The target was a transcriptional regulator of the HxlR family from Alphaproteobacteria. Its binding site spanned exposed strands, the neighboring helices and several loops, mixing acidic side chains with small nonpolar patches.

Target sequence: MVLLGGAWTPNVIWYLSGGPRRFGELKSDMALISAKMLSARLKDMEDKGVITRTVMPTSPPSVEYALTDLGAELVPALKAIVSVGQRLKSRKAEIPAVLPQTG

Starting nanobody (VHH) sequence: QVQLQESGGGLVQPGGSLRLSCAASGFTVSDYIMSWVRQAPGEGREWVSVIYSKPDLIYYVDSVKGRFTIARDNVKNTLYLLMDSLKSDDTAVYYCAKRQILGRREAKIYWGQGTQVTVSS

The two are predicted to dock like this:
């Protein structure tokens, strides 16, 4: 699926399925991603309508990212993919993180 | 004007139940992503539950799964949070929230005034 292109996109959707998250929270949950890569990924996902930015009434105010209705519809499909990926990662098999386009 | 009026909070013993209501005006609840968010003393706000415009897409934070239920009543234009098996850790002000998408990438959240839930023996 072209809609899910780019490294780390399924991981971001997975963590946002738990509700809106600040950039730092996503970065902490995804320790291996660089801040520059996470920022670029979030911007791409915003452009595709998978997530939106929201403003939380904190002190100081903070921006949080959240799934749209479209983004939330992807969660069931990605749960299976993430589960398989976690099992493959525990085997220490290094497979390039390039998802084939299907469709 | 968008307005959200929460009610149903109160003092309850551990193991007890409450039903929070959020009466909405100025918009149709079923057309928007709606949420319950809580804030305990000295803590940030925590998303408790999110109900998407398609009712089969509902999120709960792990600490409330199996105990809390979010629901809409489209006739009354009201969002509910049914809370069972309450614990002291559930003590917080609970806010109803409506997400307004202001474009493809940006959202604004409209908040109610909050309703206090206190769980203590």
């Amino acid at each position: 699926m072209v809609l899910l292109g780019g490294a780390w996109t399924p991981n971001v959707i997975w963590y946002l399925s738990g509700g809106p998250r600040r950039f730092g929270e996503l970065k902490s949950d995804m320790a291996l991603i660089s801040a520059k890569m996470l920022s670029a990924r979030l911007k791409d996902m915003e452009d595709k309508g998978v997530i939106t930015r929201t403003v939380m009434p904190t002190s100081p105010p903070s921006v949080e990212y959240a799934l749209t209705d479209l983004g939330a519809e992807l969660v069931p499909a990605l749960k299976a993919i993430v589960s398989v990926g976690q099992r493959l990662k525990s085997r220490k098999a290094e497979i390039p993180a390039v998802l084939p386009q299907t469709g | 004007q968008v307005q959200l009026q929460e009610s149903g909070g109160g003092l309850v013993q551990p193991g007890g139940s409450l039903r929070l209501s959020c009466a909405a005006s100025g918009f149709t609840v079923s057309d928007y992503i709606m949420s319950w968010v809580r804030q305990a003393p000295g803590e940030g706000r925590e998303w408790v539950s999110v109900i998407y415009s398609k009712p089969d897409l509902i999120y709960y934070v792990d600490s409330v799964k199996g105990r809390f239920t979010i629901a809409r009543d489209n006739v009354k234009n009201t969002l509910y949070l049914l809370m069972d098996s309450l614990k002291s850790d559930d003590t917080a002000v609970y806010y109803c929230a409506k997400r307004q998408i202001l474009g493809r990438r940006e959202a604004k959240i409209y908040w109610g005034q909050g309703t206090q839930v206190t769980v203590s023996s």

All structures and binding effects described here were computed, and none were measured. Residues are numbered sequentially along each chain, without an antibody numbering scheme. Each mutant was compared with the parent sequence, meaning the best design up to that point, and mutations were carried forward only where stated.

## Mutant 1: Tyr59 to Thr, Arg105 to Gly

In the binder's CDR2, Tyr59 lay against target Ser17, Gly18 and Gly19 and hydrogen-bonded to the Gly18 backbone. In CDR3, Arg105 touched target Glu46, formed a salt bridge with Asp47 and paired its backbone with that of Arg53, but also sat near the positive Lys43. Changing them to Thr and Gly was computed to be favorable, and this mutant became the parent sequence.

Thr59 touched only Gly18, while Gly105 made backbone hydrogen bonds with Glu46 and Arg53. Binder Trp47, Val50 and Ala107 gained packing against target Glu64, Pro20 and Thr52, respectively. Relief of charge repulsion or a closer fit may have helped, but neither mutation was tested alone.

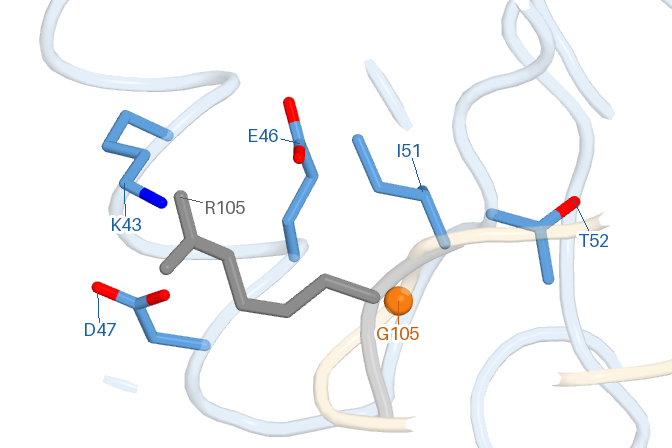
Arg105 to Gly, with the old side chain in gray, the new residue in orange, and target residues including Lys43, Glu46 and Asp47 in blue. Throughout, dashed lines are the polar contacts of just the one model drawn; the text follows the consensus of the predictions, so the two can differ.

## Mutant 2: Val50 to Lys, Tyr52 to Gln

Both mutations fell in CDR2, where Val50 rested on target Pro20 and Tyr52 covered Leu67, Thr68, Asp69 and Ala72. Predicted binding was far weaker with Lys and Gln, and the binder could not be placed reliably. Putting a charge against proline and removing a broad aromatic contact could each have been costly.

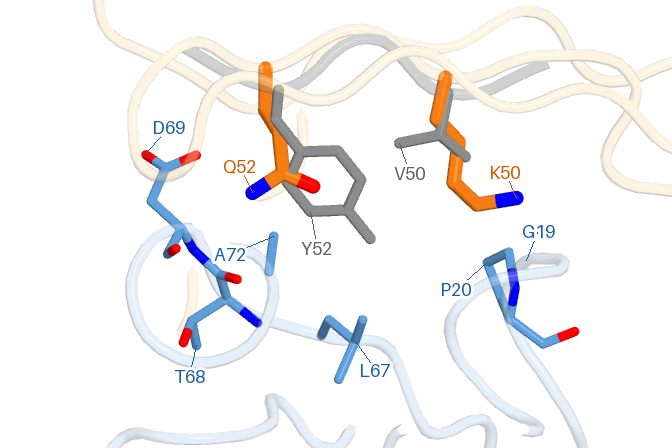
Val50 to Lys and Tyr52 to Gln, overlaid on the parent's pose near target Pro20, Leu67, Thr68, Asp69 and Ala72.

## Mutant 3: Leu57 to Ile

Leu57 in CDR2 touched Ala72 and Val75 on a target helix. Its isomer Ile was predicted to bind about equally well. It kept Ala72 and traded Val75 for Pro76, apparently an even exchange of nonpolar contacts.

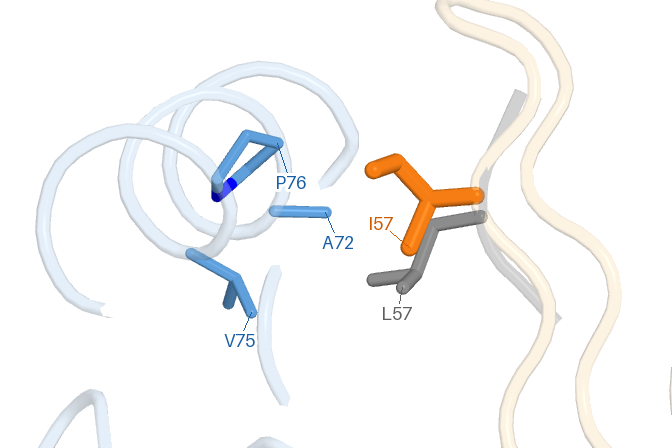
Leu57 to Ile beside target Ala72, Val75 and Pro76.

## Mutant 4: Ser53 to Asn

Ser53 in CDR2 hydrogen-bonded to target Asp69 through both its backbone and its hydroxyl. The mutation to Asn was expected to reduce affinity. Asn53 lost both bonds and only grazed Asp69, while binder Trp47 and Tyr52 lost packing on target Glu64 and Asp69, respectively. Asn can donate hydrogen bonds too, but its longer side chain probably did not fit this geometry.

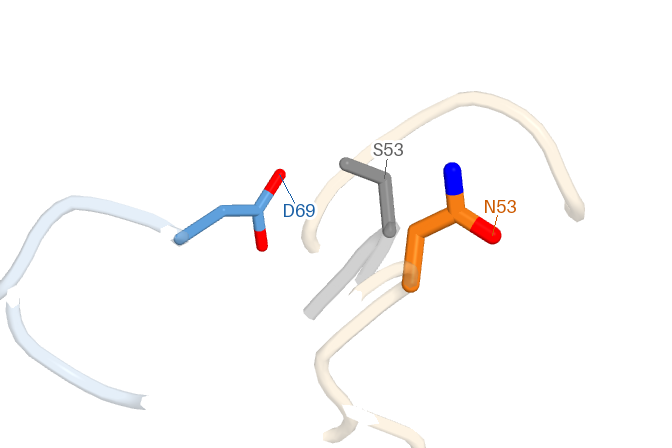
Ser53 to Asn beside target Asp69.

## Mutant 5: Ile109 to Tyr

Ile109 in CDR3 sat against Thr54 on a target strand. With Tyr there, the design was predicted to bind better, and the mutation was kept.

Tyr109 reached Met56 as well as Thr54, and the backbone of binder Ala107 gained a hydrogen bond to Thr54. Aromatic rings often pack well with methionine, so wider coverage of the strand was a likely reason.

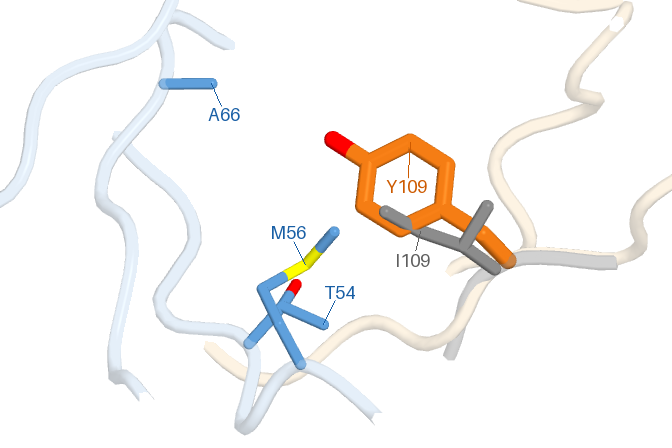
Ile109 to Tyr with target Thr54, Met56 and Ala66.

## Mutant 6: Tyr52 to Asn, Gly105 to Arg

Binder Tyr52 now hydrogen-bonded to the target's Leu67 backbone and contacted Leu67, Thr68 and Ala72. Binder Gly105 paired with the backbone of target Arg53. Introducing Asn while restoring Arg was computed to be strongly unfavorable, and no dependable model of the complex emerged. The starting design had accommodated Arg105, so the missing ring was the likelier cause, though the pair could not establish that.

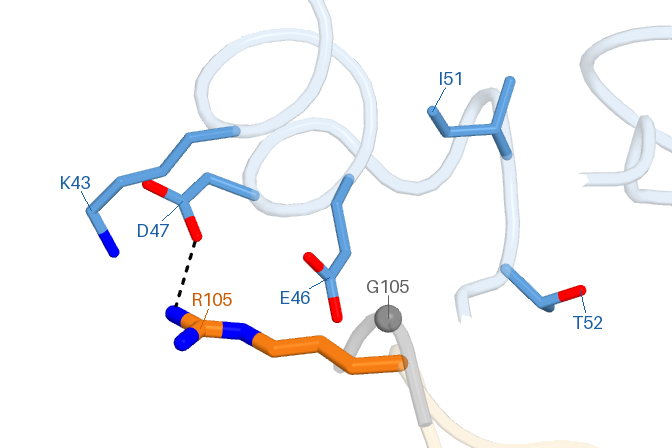
Gly105 to Arg near target Lys43, Glu46 and Asp47.

## Mutant 7: Leu57 to Tyr

Binder Leu57, still against target Ala72 and Val75, was replaced with Tyr. Predicted binding was essentially unchanged. Tyr57 kept both contacts and added a hydrogen bond to the backbone of target Ser17. That bond may only have repaid the cost of taking water away from the hydroxyl.

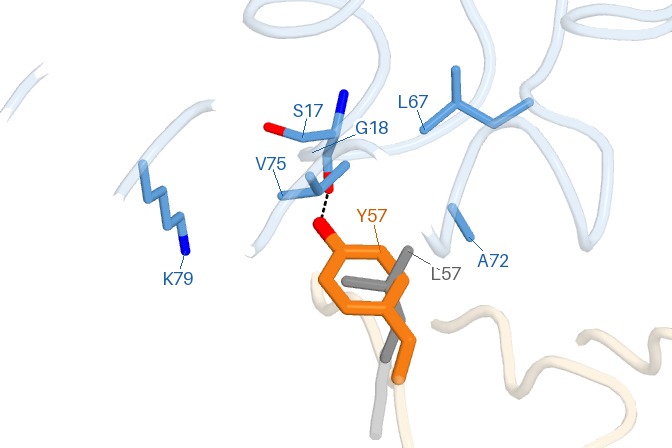
Leu57 to Tyr among target residues including Ser17, Ala72 and Val75.

## Mutant 8: Ser53 to His

His replaced binder Ser53, whose hydroxyl and backbone both bonded to target Asp69. This mutant was predicted to bind worse. His53 kept the backbone bond and leaned on Asp69, but the side-chain bond was gone. Together with the Asn result, this suggested that a small hydroxyl suited the carboxylate better than a larger polar group did.

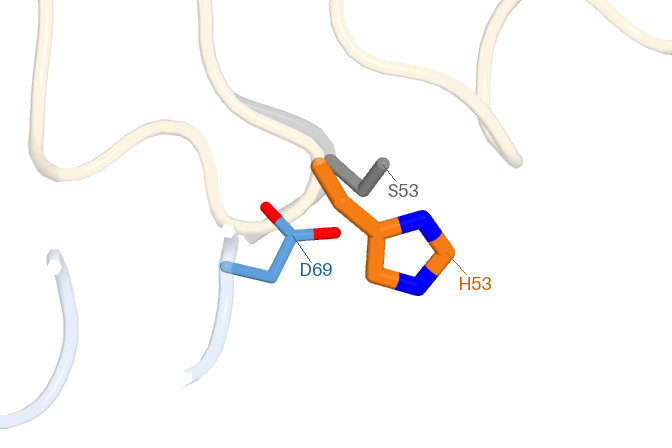
Ser53 to His next to target Asp69.

## Mutant 9: Tyr52 to Phe

This mutation removed only the hydroxyl of binder Tyr52, which bonded to the target's Leu67 backbone while the ring lay on Leu67, Thr68 and Ala72. It was computed to be roughly neutral.

Phe52 preserved the ring contacts without the hydrogen bond. Elsewhere, binder Ile101 gained packing on target Thr52, and binder Thr59 lost it on Gly18. The hydroxyl therefore appeared dispensable.

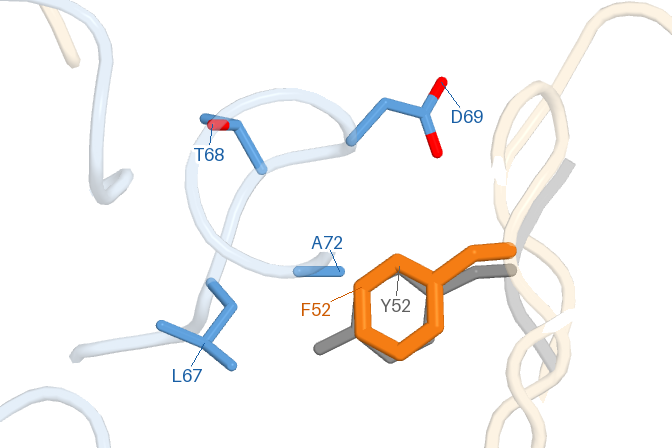
Tyr52 to Phe with target Leu67, Thr68, Asp69 and Ala72.

## Mutant 10: Ile101 to Glu, Tyr109 to Leu

In CDR3, Ile101 just brushed target Thr52, and Tyr109 covered Thr54 and Met56. Substituting Glu and Leu was expected to leave affinity about where it was.

Glu101 touched target Thr68 and bonded to the Asp69 backbone, but approached that residue's negative charge. Leu109 kept only Thr54, and binder Ala107 lost its hydrogen bonds to Arg53 and Thr54. Meanwhile, binder Arg45, Thr59 and Arg99 picked up contacts with target Pro57, Gly19 and Thr52, respectively. Gains and losses may have canceled, so neither mutation could be called neutral alone.

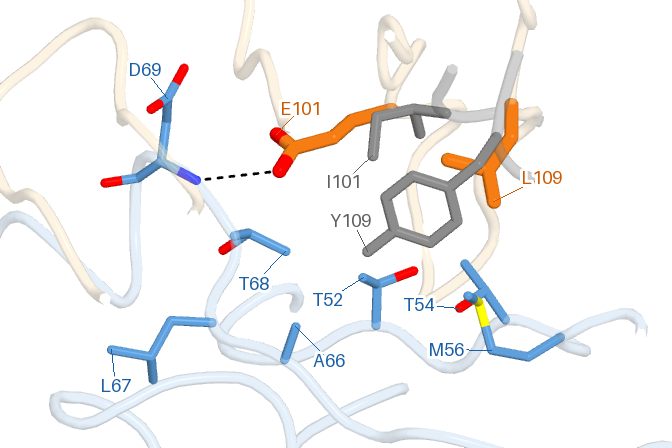
Ile101 to Glu and Tyr109 to Leu near target Thr52, Thr54, Met56, Thr68 and Asp69.

## Mutant 11: Leu57 to Phe

Phe took the place of binder Leu57 over target Ala72 and Val75. Predicted binding was stronger, and the mutation joined the parent sequence.

Phe57 held both helix contacts and extended to target Ser17, while binder Thr59 gained contact with Gly19. The ring probably bridged the two helices better than Leu or Ile could, without the cost of partly burying the hydroxyl of Tyr.

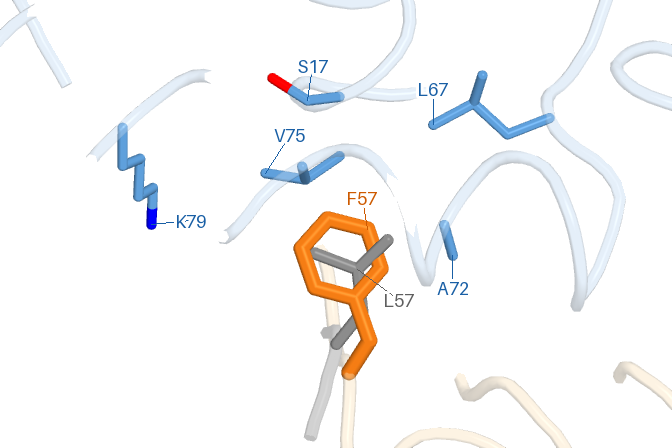
Leu57 to Phe among target residues including Ser17, Ala72 and Val75.

## Mutant 12: Pro55 to Met

Pro55 in CDR2 contacted target Asp69, Ala72 and Glu73. Changing it to Met made little difference to computed affinity. Met55 kept Ala72 and Glu73 and reached Pro76 instead of Asp69, suggesting that the loop did not depend on proline's rigidity.

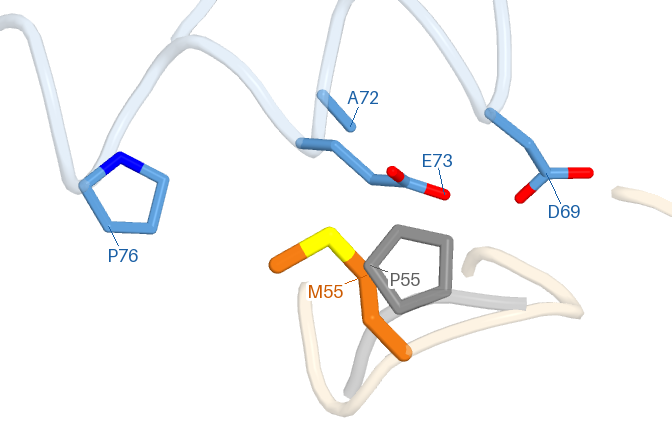
Pro55 to Met with target Asp69, Ala72, Glu73 and Pro76.

## Mutant 13: Lys54 to Phe

Lys54 in CDR2 lay against target Asp69 and bonded to it through the backbone. Phe at this position was computed to be unfavorable. It lost the hydrogen bond and made only glancing contact with Asp69 and Glu73. A flexible, positive side chain likely suited this acidic patch better than a bulky nonpolar ring.

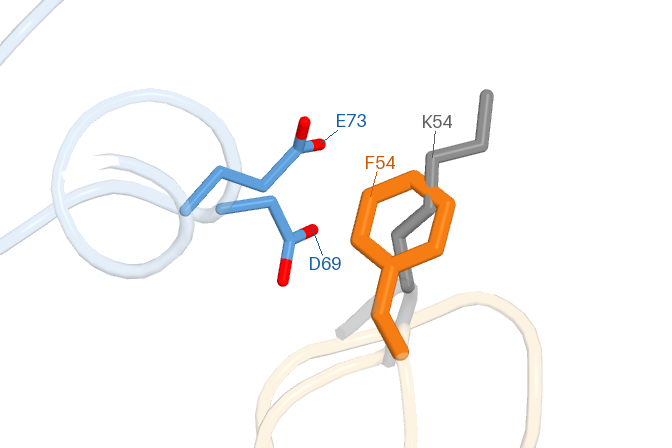
Lys54 to Phe beside target Asp69 and Glu73.

## Mutant 14: Ile33 to Asn

Ile33 in CDR1 rested against target Thr68 and Asp69. The Asn mutant was predicted to bind far worse, and its position on the target was too uncertain to assign contacts. Since the two residues are not very different in size, the loss of nonpolar packing was a plausible cause.

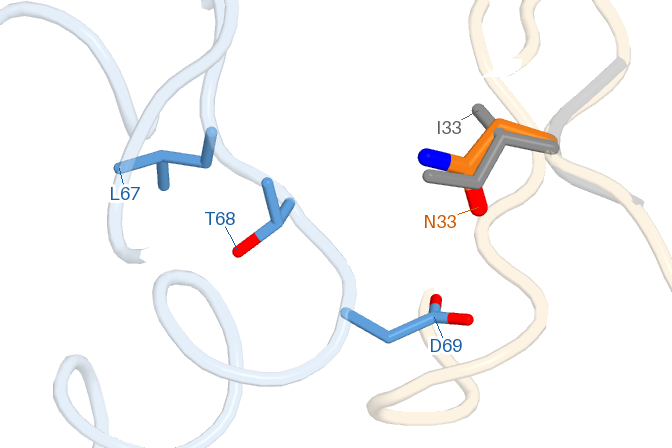
Ile33 to Asn, overlaid on the parent's pose near target Leu67, Thr68 and Asp69.

## Mutant 15: Ala107 to Asp

Ala107 in CDR3 touched target Thr52, and its backbone bonded to Arg53 and Thr54. Asp was expected to reduce affinity sharply, and it gave no trustworthy bound arrangement. A larger, charged group so near the strand may have prevented the close approach that backbone pairing requires.

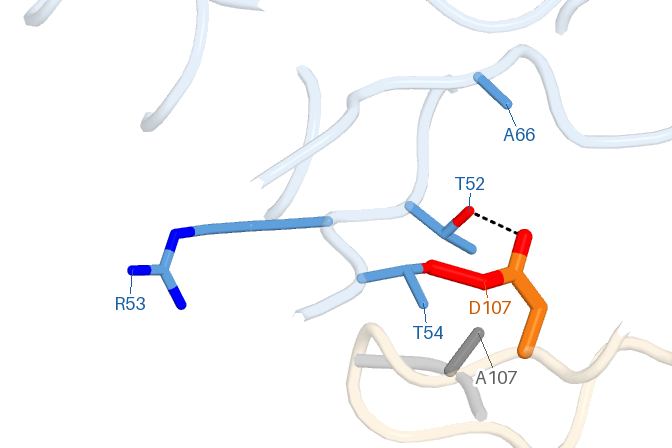
Ala107 to Asp with target Thr52, Arg53, Thr54 and Ala66.

## Mutant 16: Tyr52 to Lys

In the parent sequence, Tyr52 covered target Leu67, Thr68, Asp69 and Ala72 and bonded to the Leu67 backbone. With Lys, predicted binding was much weaker, and the complex could not be modeled with confidence. Any attraction to Asp69 apparently failed to make up for the loss of a flat packing surface.

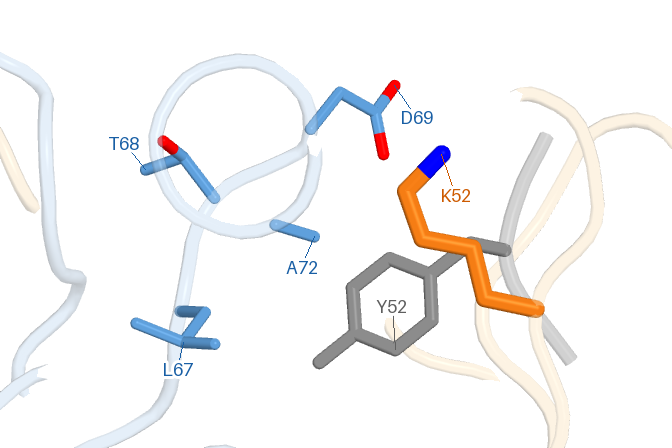
Tyr52 to Lys near target Leu67, Thr68, Asp69 and Ala72.

## Mutant 17: Tyr52 to Leu

Binder Tyr52, with the same contacts to Leu67, Thr68, Asp69 and Ala72, was changed to the aliphatic Leu. The mutation was computed to be highly unfavorable.

Leu52 reached target Asp69 and Ala72 but neither Leu67 nor Thr68. Binder Pro55 also lost contact with Ala72, although Ile101 gained packing on target Thr52. Given that Phe had been tolerated, the position seemed to need the shape and reach of a ring, beyond hydrophobicity alone.

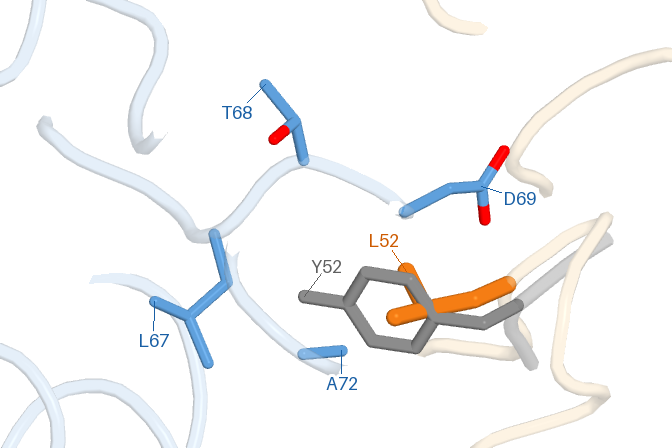
Tyr52 to Leu near target Leu67, Thr68, Asp69 and Ala72.

## The final design

Mutant 11 was the best overall, carrying Tyr59 to Thr, Arg105 to Gly, Ile109 to Tyr and Leu57 to Phe. It was predicted to bind far better than the starting design, with moderate confidence in the modeled interface.

Final sequence: QVQLQESGGGLVQPGGSLRLSCAASGFTVSDYIMSWVRQAPGEGREWVSVIYSKPDFITYVDSVKGRFTIARDNVKNTLYLLMDSLKSDDTAVYYCAKRQILGRGEAKYYWGQGTQVTVSS

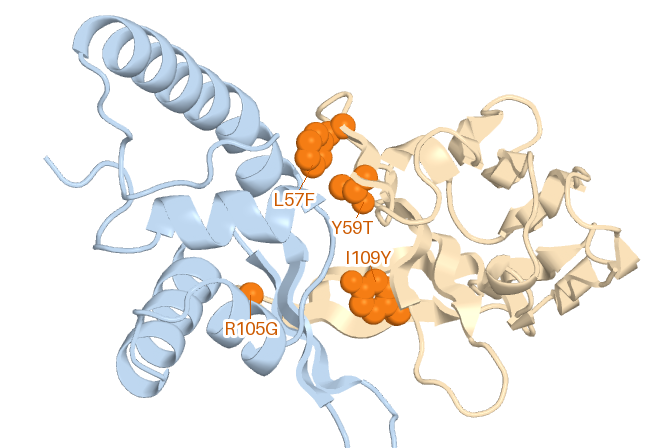
The final complex, with the target in pale blue, the binder in pale orange and the side chains that differ from the start as orange spheres.

## What the predictions favored

Much of the modeled interface centered on the target's Leu67 to Glu73 segment. There, the predictions favored a binder with an aromatic ring at 52, nonpolar Ile at 33, a small Ser at 53 to bond with Asp69, and Lys over Phe at 54. Along the target strand from Thr52 to Met56, they favored close backbone pairing by CDR3, with a small, uncharged Ala at 107 and Tyr at 109 to reach Met56.

Phe was the preferred residue at binder position 57, between target Ser17, Ala72 and Val75, while position 55 accepted Pro or Met. Thr59 and Gly105 were supported only as a pair. The changes to avoid, by these predictions, were losing the ring at 52, enlarging 53, placing a bulky nonpolar group at 54, and introducing polarity at 33 or negative charge at 107.